A tryptophan on one of the target's helices marks this binding site, with leucines, glutamines and an arginine around it. The target was a toxin from Phormidesmis, and the binder was a nanobody, numbered here sequentially along its chain. All structures and effects came from computation, and none was measured by experiment.

Target sequence: MVSRCLLLKLSLTQQARSDLADIQAFTIERFGLEQWPIYQKRINDALLRLRSSPMIGKQVEGLPATYRRYHLGRPKGAHLVYYKTDASELLILRVVHDSRDQSGITW

Starting nanobody: QVQLVESGGGLVQPGRSLRLSCAASGYTLSEDITAWYRQAPGKQRELVASISSRGRTIYADSVKGRFTISRDNGKNTVYLQMNSLKPEDTAVYYCNVFVLGYWGQGTQVTVSS

This is the structural model for those sequences.
Amino acid sequence: MVSRCLLLKLSLTQQARSDLADIQAFTIERFGLEQWPIYQKRINDALLRLRSSPMIGKQVEGLPATYRRYHLGRPKGAHLVYYKTDASELLILRVVHDSRDQSGITW
Amino acid sequence: QVQLVESGGGLVQPGRSLRLSCAASGYTLSEDITAWYRQAPGKQRELVASISSRGRTIYADSVKGRFTISRDNGKNTVYLQMNSLKPEDTAVYYCNVFVLGYWGQGTQVTVSS
Repeated sequence: MVSRCLLLKLSLTQQARSDLADIQAFTIERFGLEQWPIYQKRINDALLRLRSSPMIGKQVEGLPATYRRYHLGRPKGAHLVYYKTDASELLILRVVHDSRDQSGITW
Repeated sequence: QVQLVESGGGLVQPGRSLRLSCAASGYTLSEDITAWYRQAPGKQRELVASISSRGRTIYADSVKGRFTISRDNGKNTVYLQMNSLKPEDTAVYYCNVFVLGYWGQGTQVTVSS
């Protein structure tokens, strides 16, 4: 395997940071405090995977080709990570529950 | 390079107070969830309190009403004010940020007669 010498810069929009705060609150309220570190690790592992392999998500219908989404935590995970990437950066746009109406998501 | 440095721990008598600090460098705490965890001997690490980028706070039931988490964005520092300390609060306290999971080295709190 040819090793990459550089990693993409990982950034989150303000909306994505707010989404993560909401996920924490929901996870703790519904499943208890002990579940949060477990789900936090799932989210972090997904972000690291996306940073190293940004093309593993699916293109988002109706948006420019640079917009992609990745299903977090399958088979049990319930969130979609929306992101964009270029040659140097991975930008996390939103992290939303997969039961949410995706047509109403703002960027 | 991200570094989280906890301070403020020590040995105190029951009923007393301590204030822990988590100072960050190479990372902006106001843009993430910052949390205090603790680990007592022989126990799993547990969440004590967290503060979100928007300032929402969450507490373990065992510390509600006694502990307060806060953030000073100008100093890039998160605090845990611990009042009415009990022997059950004895643990190593760790600062953690959510995105990419950085941890400090911990600070010992011992509550003993």

In the starting model, the binder's CDR1 met target R17 and Q24, and CDR2 lay along the same helix from S18 to I28. Framework residues touched target L33 and P37, while CDR3 reached W36, Q40, N44 and several leucines. Each trial mutated the parent sequence, meaning the best design up to that point.

The first trial, R54E in CDR2, left predicted affinity about unchanged. Glutamate kept the hydrogen bond and packing with target S18 but lost the salt bridge to D22. Binder R56 picked up that bridge and a hydrogen bond to the target's A21 backbone, which may have compensated. The mutation was not kept.

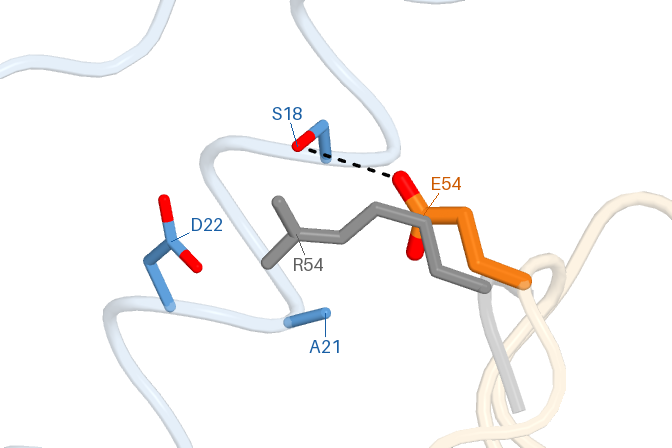
R54E beside target S18, A21 and D22, with the old side chain gray, the new one orange and target residues blue. Dashes in these pictures mark polar contacts in a single prediction; the text goes by what most predictions agree on, which may be fewer bonds.

The R56I variant was predicted to bind about as tightly as the parent sequence. This CDR2 arginine had packed against target A25, whereas isoleucine found no lasting contact. That packing apparently contributed little, and R56 stayed.

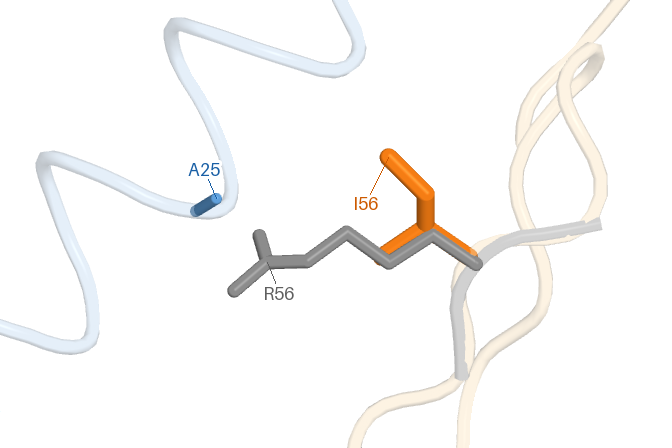
R56I beside target A25.

Relative to the parent sequence, Y59F/F98V made a better predicted binder and was carried forward. Position 59 in CDR2 only grazed target L33 with either side chain. In CDR3, valine kept the packing on target W36 and Q40 and the backbone hydrogen bond to N44, but gave up L20, I43 and a backbone bond to Q40. A second backbone bond to N44 shifted from binder L100 to V99, and L100 left target L48. A smaller side chain may have let the loop settle better, though neither mutation was tested alone.

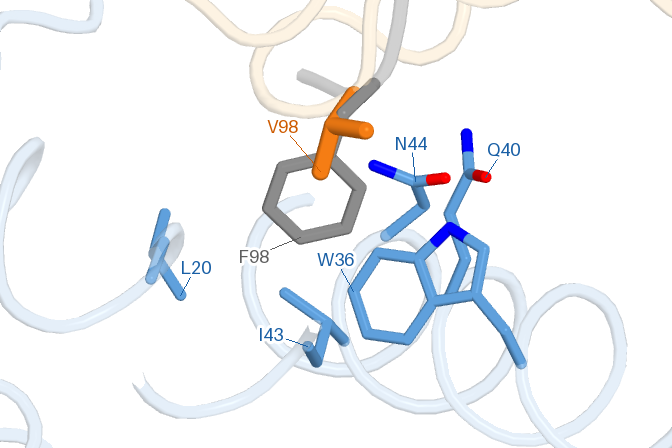
F98V among target L20, W36, Q40, I43 and N44.

The complex with S50Y/F59H was predicted to be far weaker, and the pair was dropped. No reliable binding arrangement emerged, so the new contacts were unknown. Binder S50 in CDR2 had hydrogen-bonded to target Q24, and tyrosine may have been too large there, but the histidine could also have contributed.

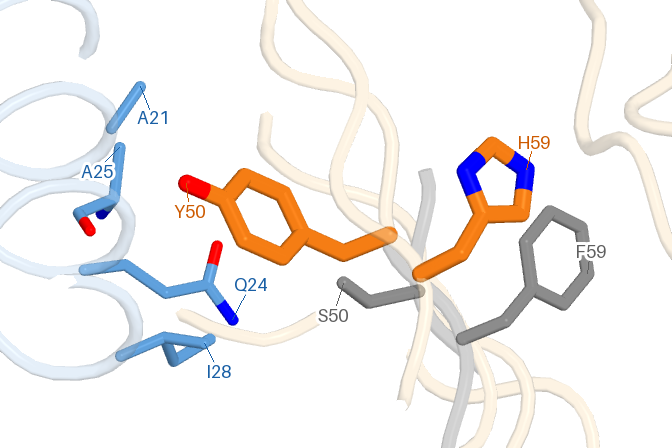
S50Y/F59H with target A21, Q24, A25 and I28.

E31D in CDR1 kept predicted affinity about the same. Glutamate had packed against target R17, and the shorter aspartate formed a salt bridge with it instead. Either acid seemed to suit this positively charged neighbor, and E31 was retained.

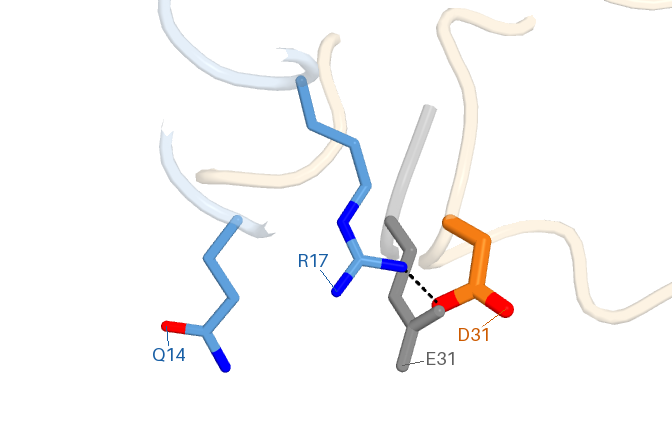
E31D near target Q14 and R17.

The V98H variant was predicted to bind much less tightly and was discarded. Histidine reached target L20 and I43, as the original phenylalanine had, while binder V99 lost its backbone bond to N44. Both rings thus touched more residues than valine, and both went with the absence of that bond. A ring may have displaced the loop, and burying a polar one among hydrophobic residues probably cost extra.

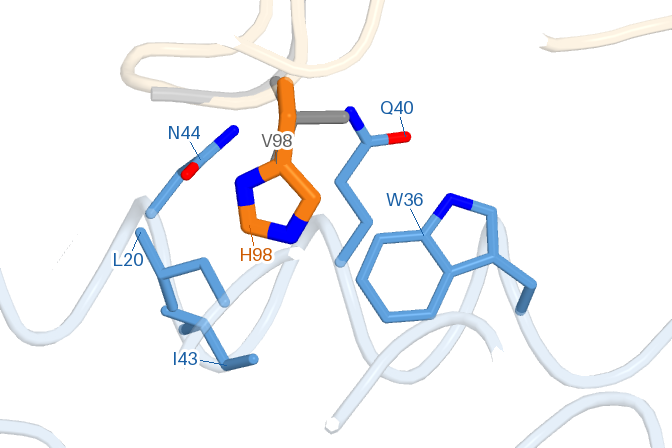
V98H among target L20, W36, Q40, I43 and N44.

E31Y made a poorer predicted binder and was not kept. Tyrosine packed on target R17 just as glutamate had, so the contacts did not explain the decline. Since aspartate had been tolerated, a plausible reading was that negative charge helped beside the arginine.

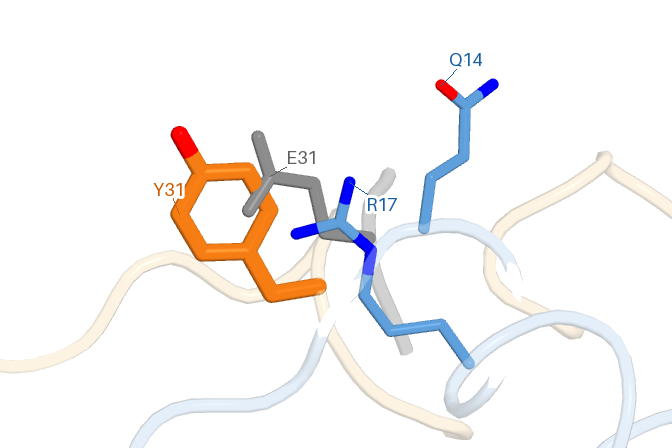
E31Y near target Q14 and R17.

With I33H, the modelled complex was far weaker, so isoleucine stayed. This CDR1 residue had packed against target A21 and Q24, and the variant could not be placed with confidence. A polar, flat ring was probably a poor substitute for a branched hydrocarbon against the helix.

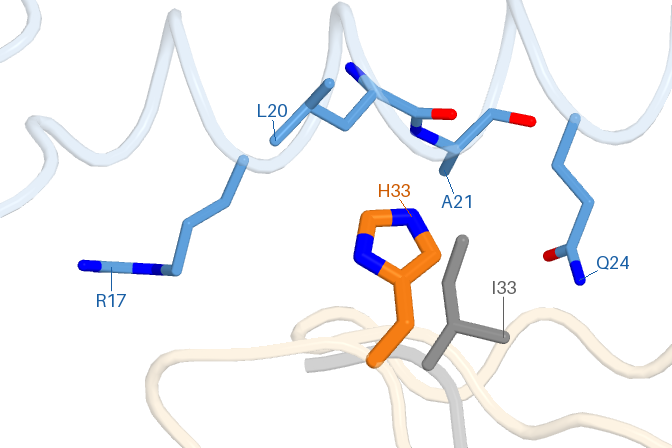
I33H with target R17, L20, A21 and Q24.

V99I in CDR3 had little effect on predicted affinity and was not adopted. Isoleucine kept the packing on target L12 and added L20, but the backbone hydrogen bond to N44 disappeared. The extra hydrophobic contact and the lost bond may have canceled out.

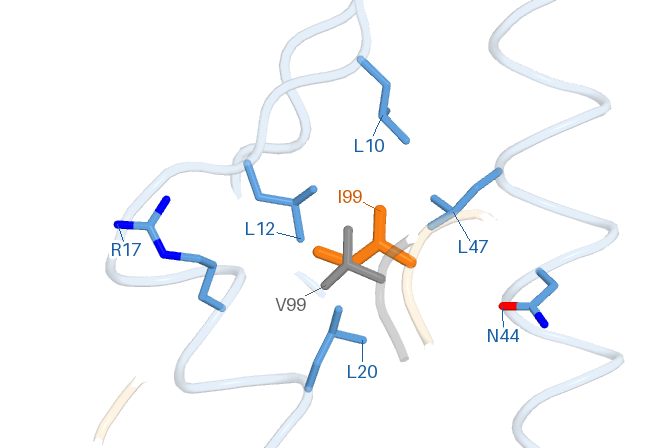
V99I with target L10, L12, R17, L20, N44 and L47.

The D32L/G101S variant was predicted to bind far less tightly and was set aside. In CDR1, leucine packed on target R17, which aspartate had only brushed. In CDR3, the faint contacts of position 101 moved from target Q40 and N44 to N44 and L48. Binder L47 also gained packing on target W36, and binder V99 on target L47. These gains did not account for the result. Losing an acid near R17 or losing glycine's flexibility might have, but the two could not be separated.

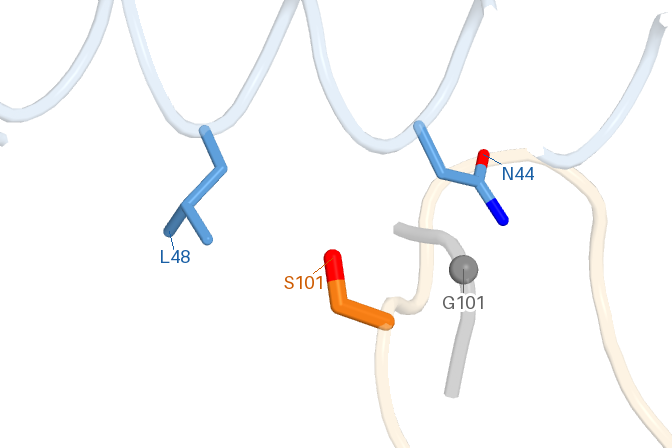
G101S near target N44 and L48, with the old binder laid onto the new pose.

I33Q/V99P made a much poorer predicted binder and was also dropped. The model gave no dependable pose. Glutamine put a polar group where isoleucine had packed on target A21 and Q24. Proline, which lacks a backbone NH and restricts loop shape, replaced a valine that had packed on target L12 and bonded to N44 through its backbone. Either mutation could have been responsible.

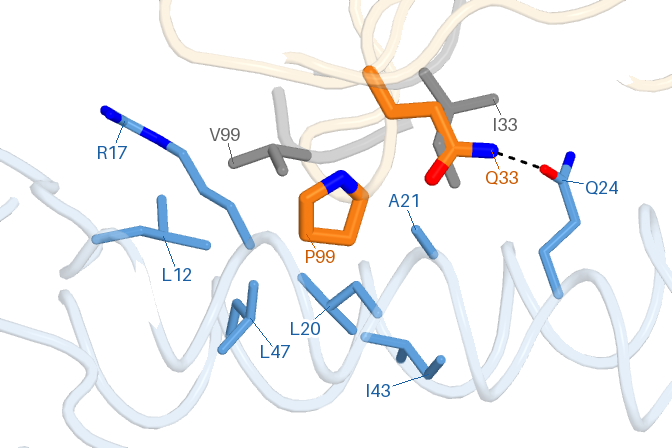
I33Q/V99P with target L12, R17, L20, A21, Q24, I43 and L47.

The complex with R54G was predicted to be tighter, and this variant became the parent sequence. By then the arginine only skimmed target S18, and glycine made no persistent contact. Binder R56 gained a hydrogen bond to the target's A21 backbone, while I33 lost its packing on A21. That bond had also appeared with R54E without a net gain, so glycine's freedom to reshape the CDR2 turn may have mattered too.

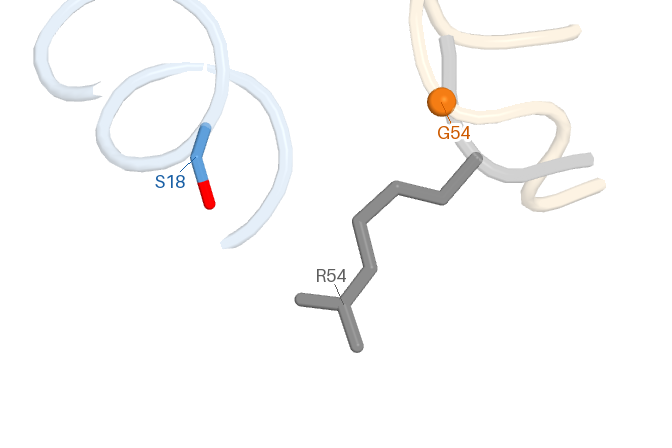
R54G beside target S18.

S53W/N96Y sharply lowered predicted affinity and was not kept. S53 in CDR2 had lain lightly against target R17, and N96 in CDR3 had hydrogen-bonded to target Q40. With two large aromatics in their place, no trustworthy pose was found. Crowding at either site was a possible cause.

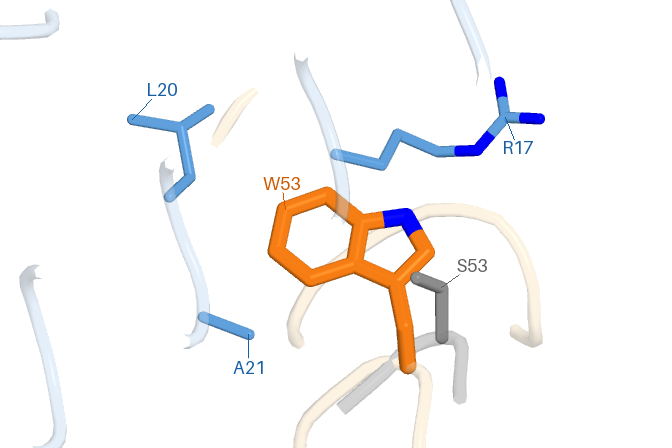
S53W with target R17, L20 and A21.

The S52Y variant was predicted to bind much more weakly, so serine remained. It had made only slight contact with target A21, and the tyrosine variant had no well-defined placement. A residue with few contacts can still sit in a tight space, as this CDR2 serine probably did.

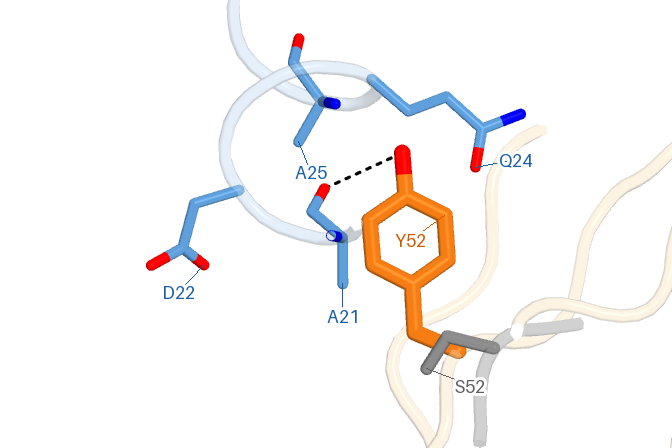
S52Y with target A21, D22, Q24 and A25.

G101L made a far poorer predicted binder and was discarded. Leucine packed on target N44, whereas glycine had just brushed Q40 and N44. Both variants that replaced this glycine fared badly, suggesting that CDR3 needed its flexibility or its lack of a side chain.

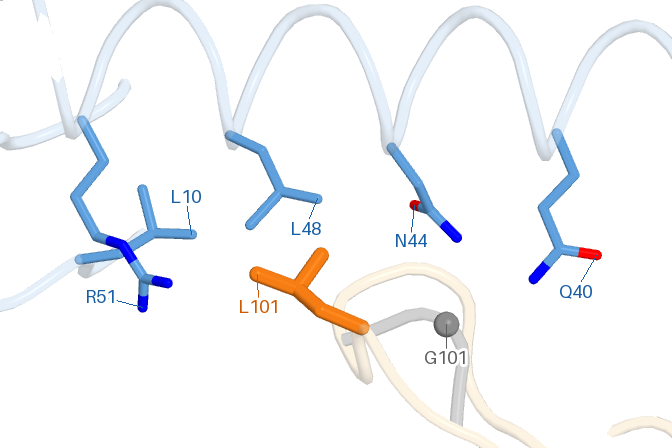
G101L with target L10, Q40, N44, L48 and R51.

With S53L, the modelled complex was much weaker, and the mutation was dropped. Leucine packed more fully on target R17 than serine had, but binder R56 lost both its bond to the A21 backbone and its packing on A25. Binder I33 also shifted from target L20 to A21. Bulk at position 53 may have pushed CDR2 out of place, which would fit the earlier tryptophan variant as well.

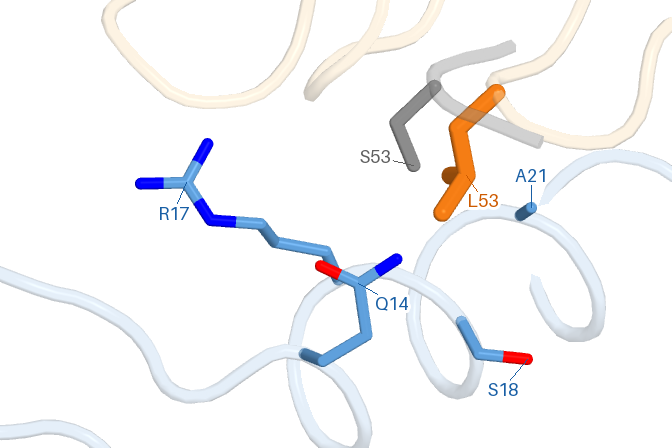
S53L with target Q14, R17, S18 and A21.

L100Q in CDR3 raised predicted affinity and was carried forward. Leucine had been making only marginal contact with target N44. Glutamine packed on target L10, in a strand, and hydrogen-bonded to its backbone. Binder L47 gained packing on target W36, and V99 took up the contact with target L20 that I33 lost. The amide probably helped by satisfying a backbone group, which leucine's side chain could not do.

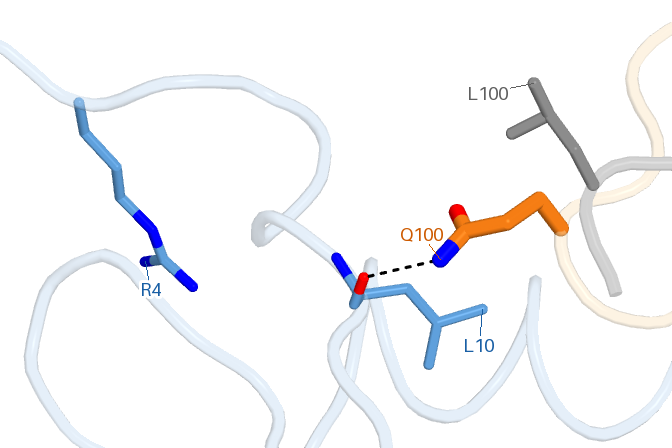
L100Q near target R4 and L10.

The I33V variant was predicted to bind far less tightly and was not kept. One carbon shorter, valine packed on target A21 instead of Q24, and binder R56 lost its bond to the A21 backbone. Together with the histidine and glutamine variants, this suggested that the position needed isoleucine's reach as well as its hydrophobicity.

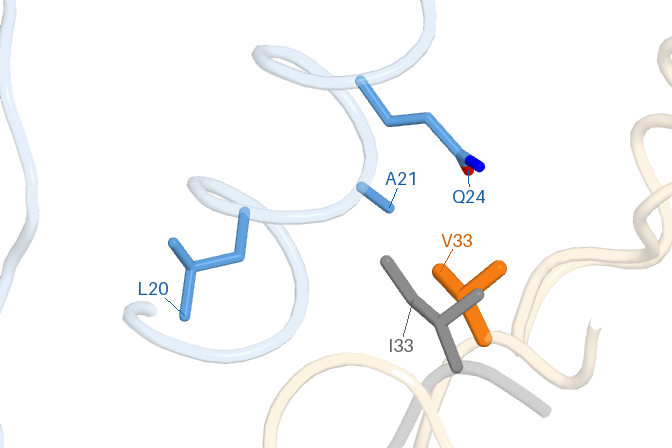
I33V with target L20, A21 and Q24.

The best design overall carried R54G/Y59F/F98V/L100Q. It was predicted to bind far better than the starting nanobody, with a confidently modelled interface.

Final nanobody: QVQLVESGGGLVQPGRSLRLSCAASGYTLSEDITAWYRQAPGKQRELVASISSGGRTIFADSVKGRFTISRDNGKNTVYLQMNSLKPEDTAVYYCNVVVQGYWGQGTQVTVSS

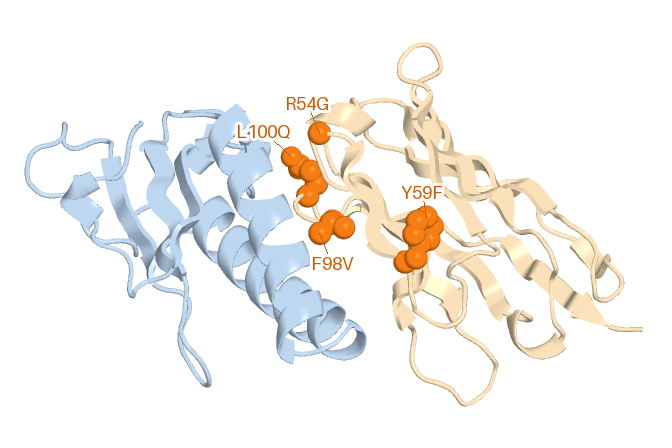
The final complex, with the target pale blue, the binder pale orange and side chains that differ from the start as orange spheres.

Along the helix carrying target R17 and Q24, the predictions favor an acid at binder position 31, isoleucine at 33, small serines at 50, 52 and 53, and glycine at 54. Binder I58 covered target Q24, A25 and I28. R56 paired with D22 and the A21 backbone, although it had been replaceable in the starting design.

Around target W36, Q40 and N44, they favor a compact valine at binder position 98 and valine or isoleucine at 99, facing target L12 and L20. Glutamine suits position 100, where it can reach the L10 backbone, and glycine suits 101. Binder Y37 and N96 hydrogen-bonded to target Q40 and binder L47 covered target L33 and W36, though none of these was tested alone. The predictions disfavor bulk at the small CDR2 positions or at 101, polar or shorter residues at 33, and histidine at 98, and they often penalized a larger side chain even when it added contacts.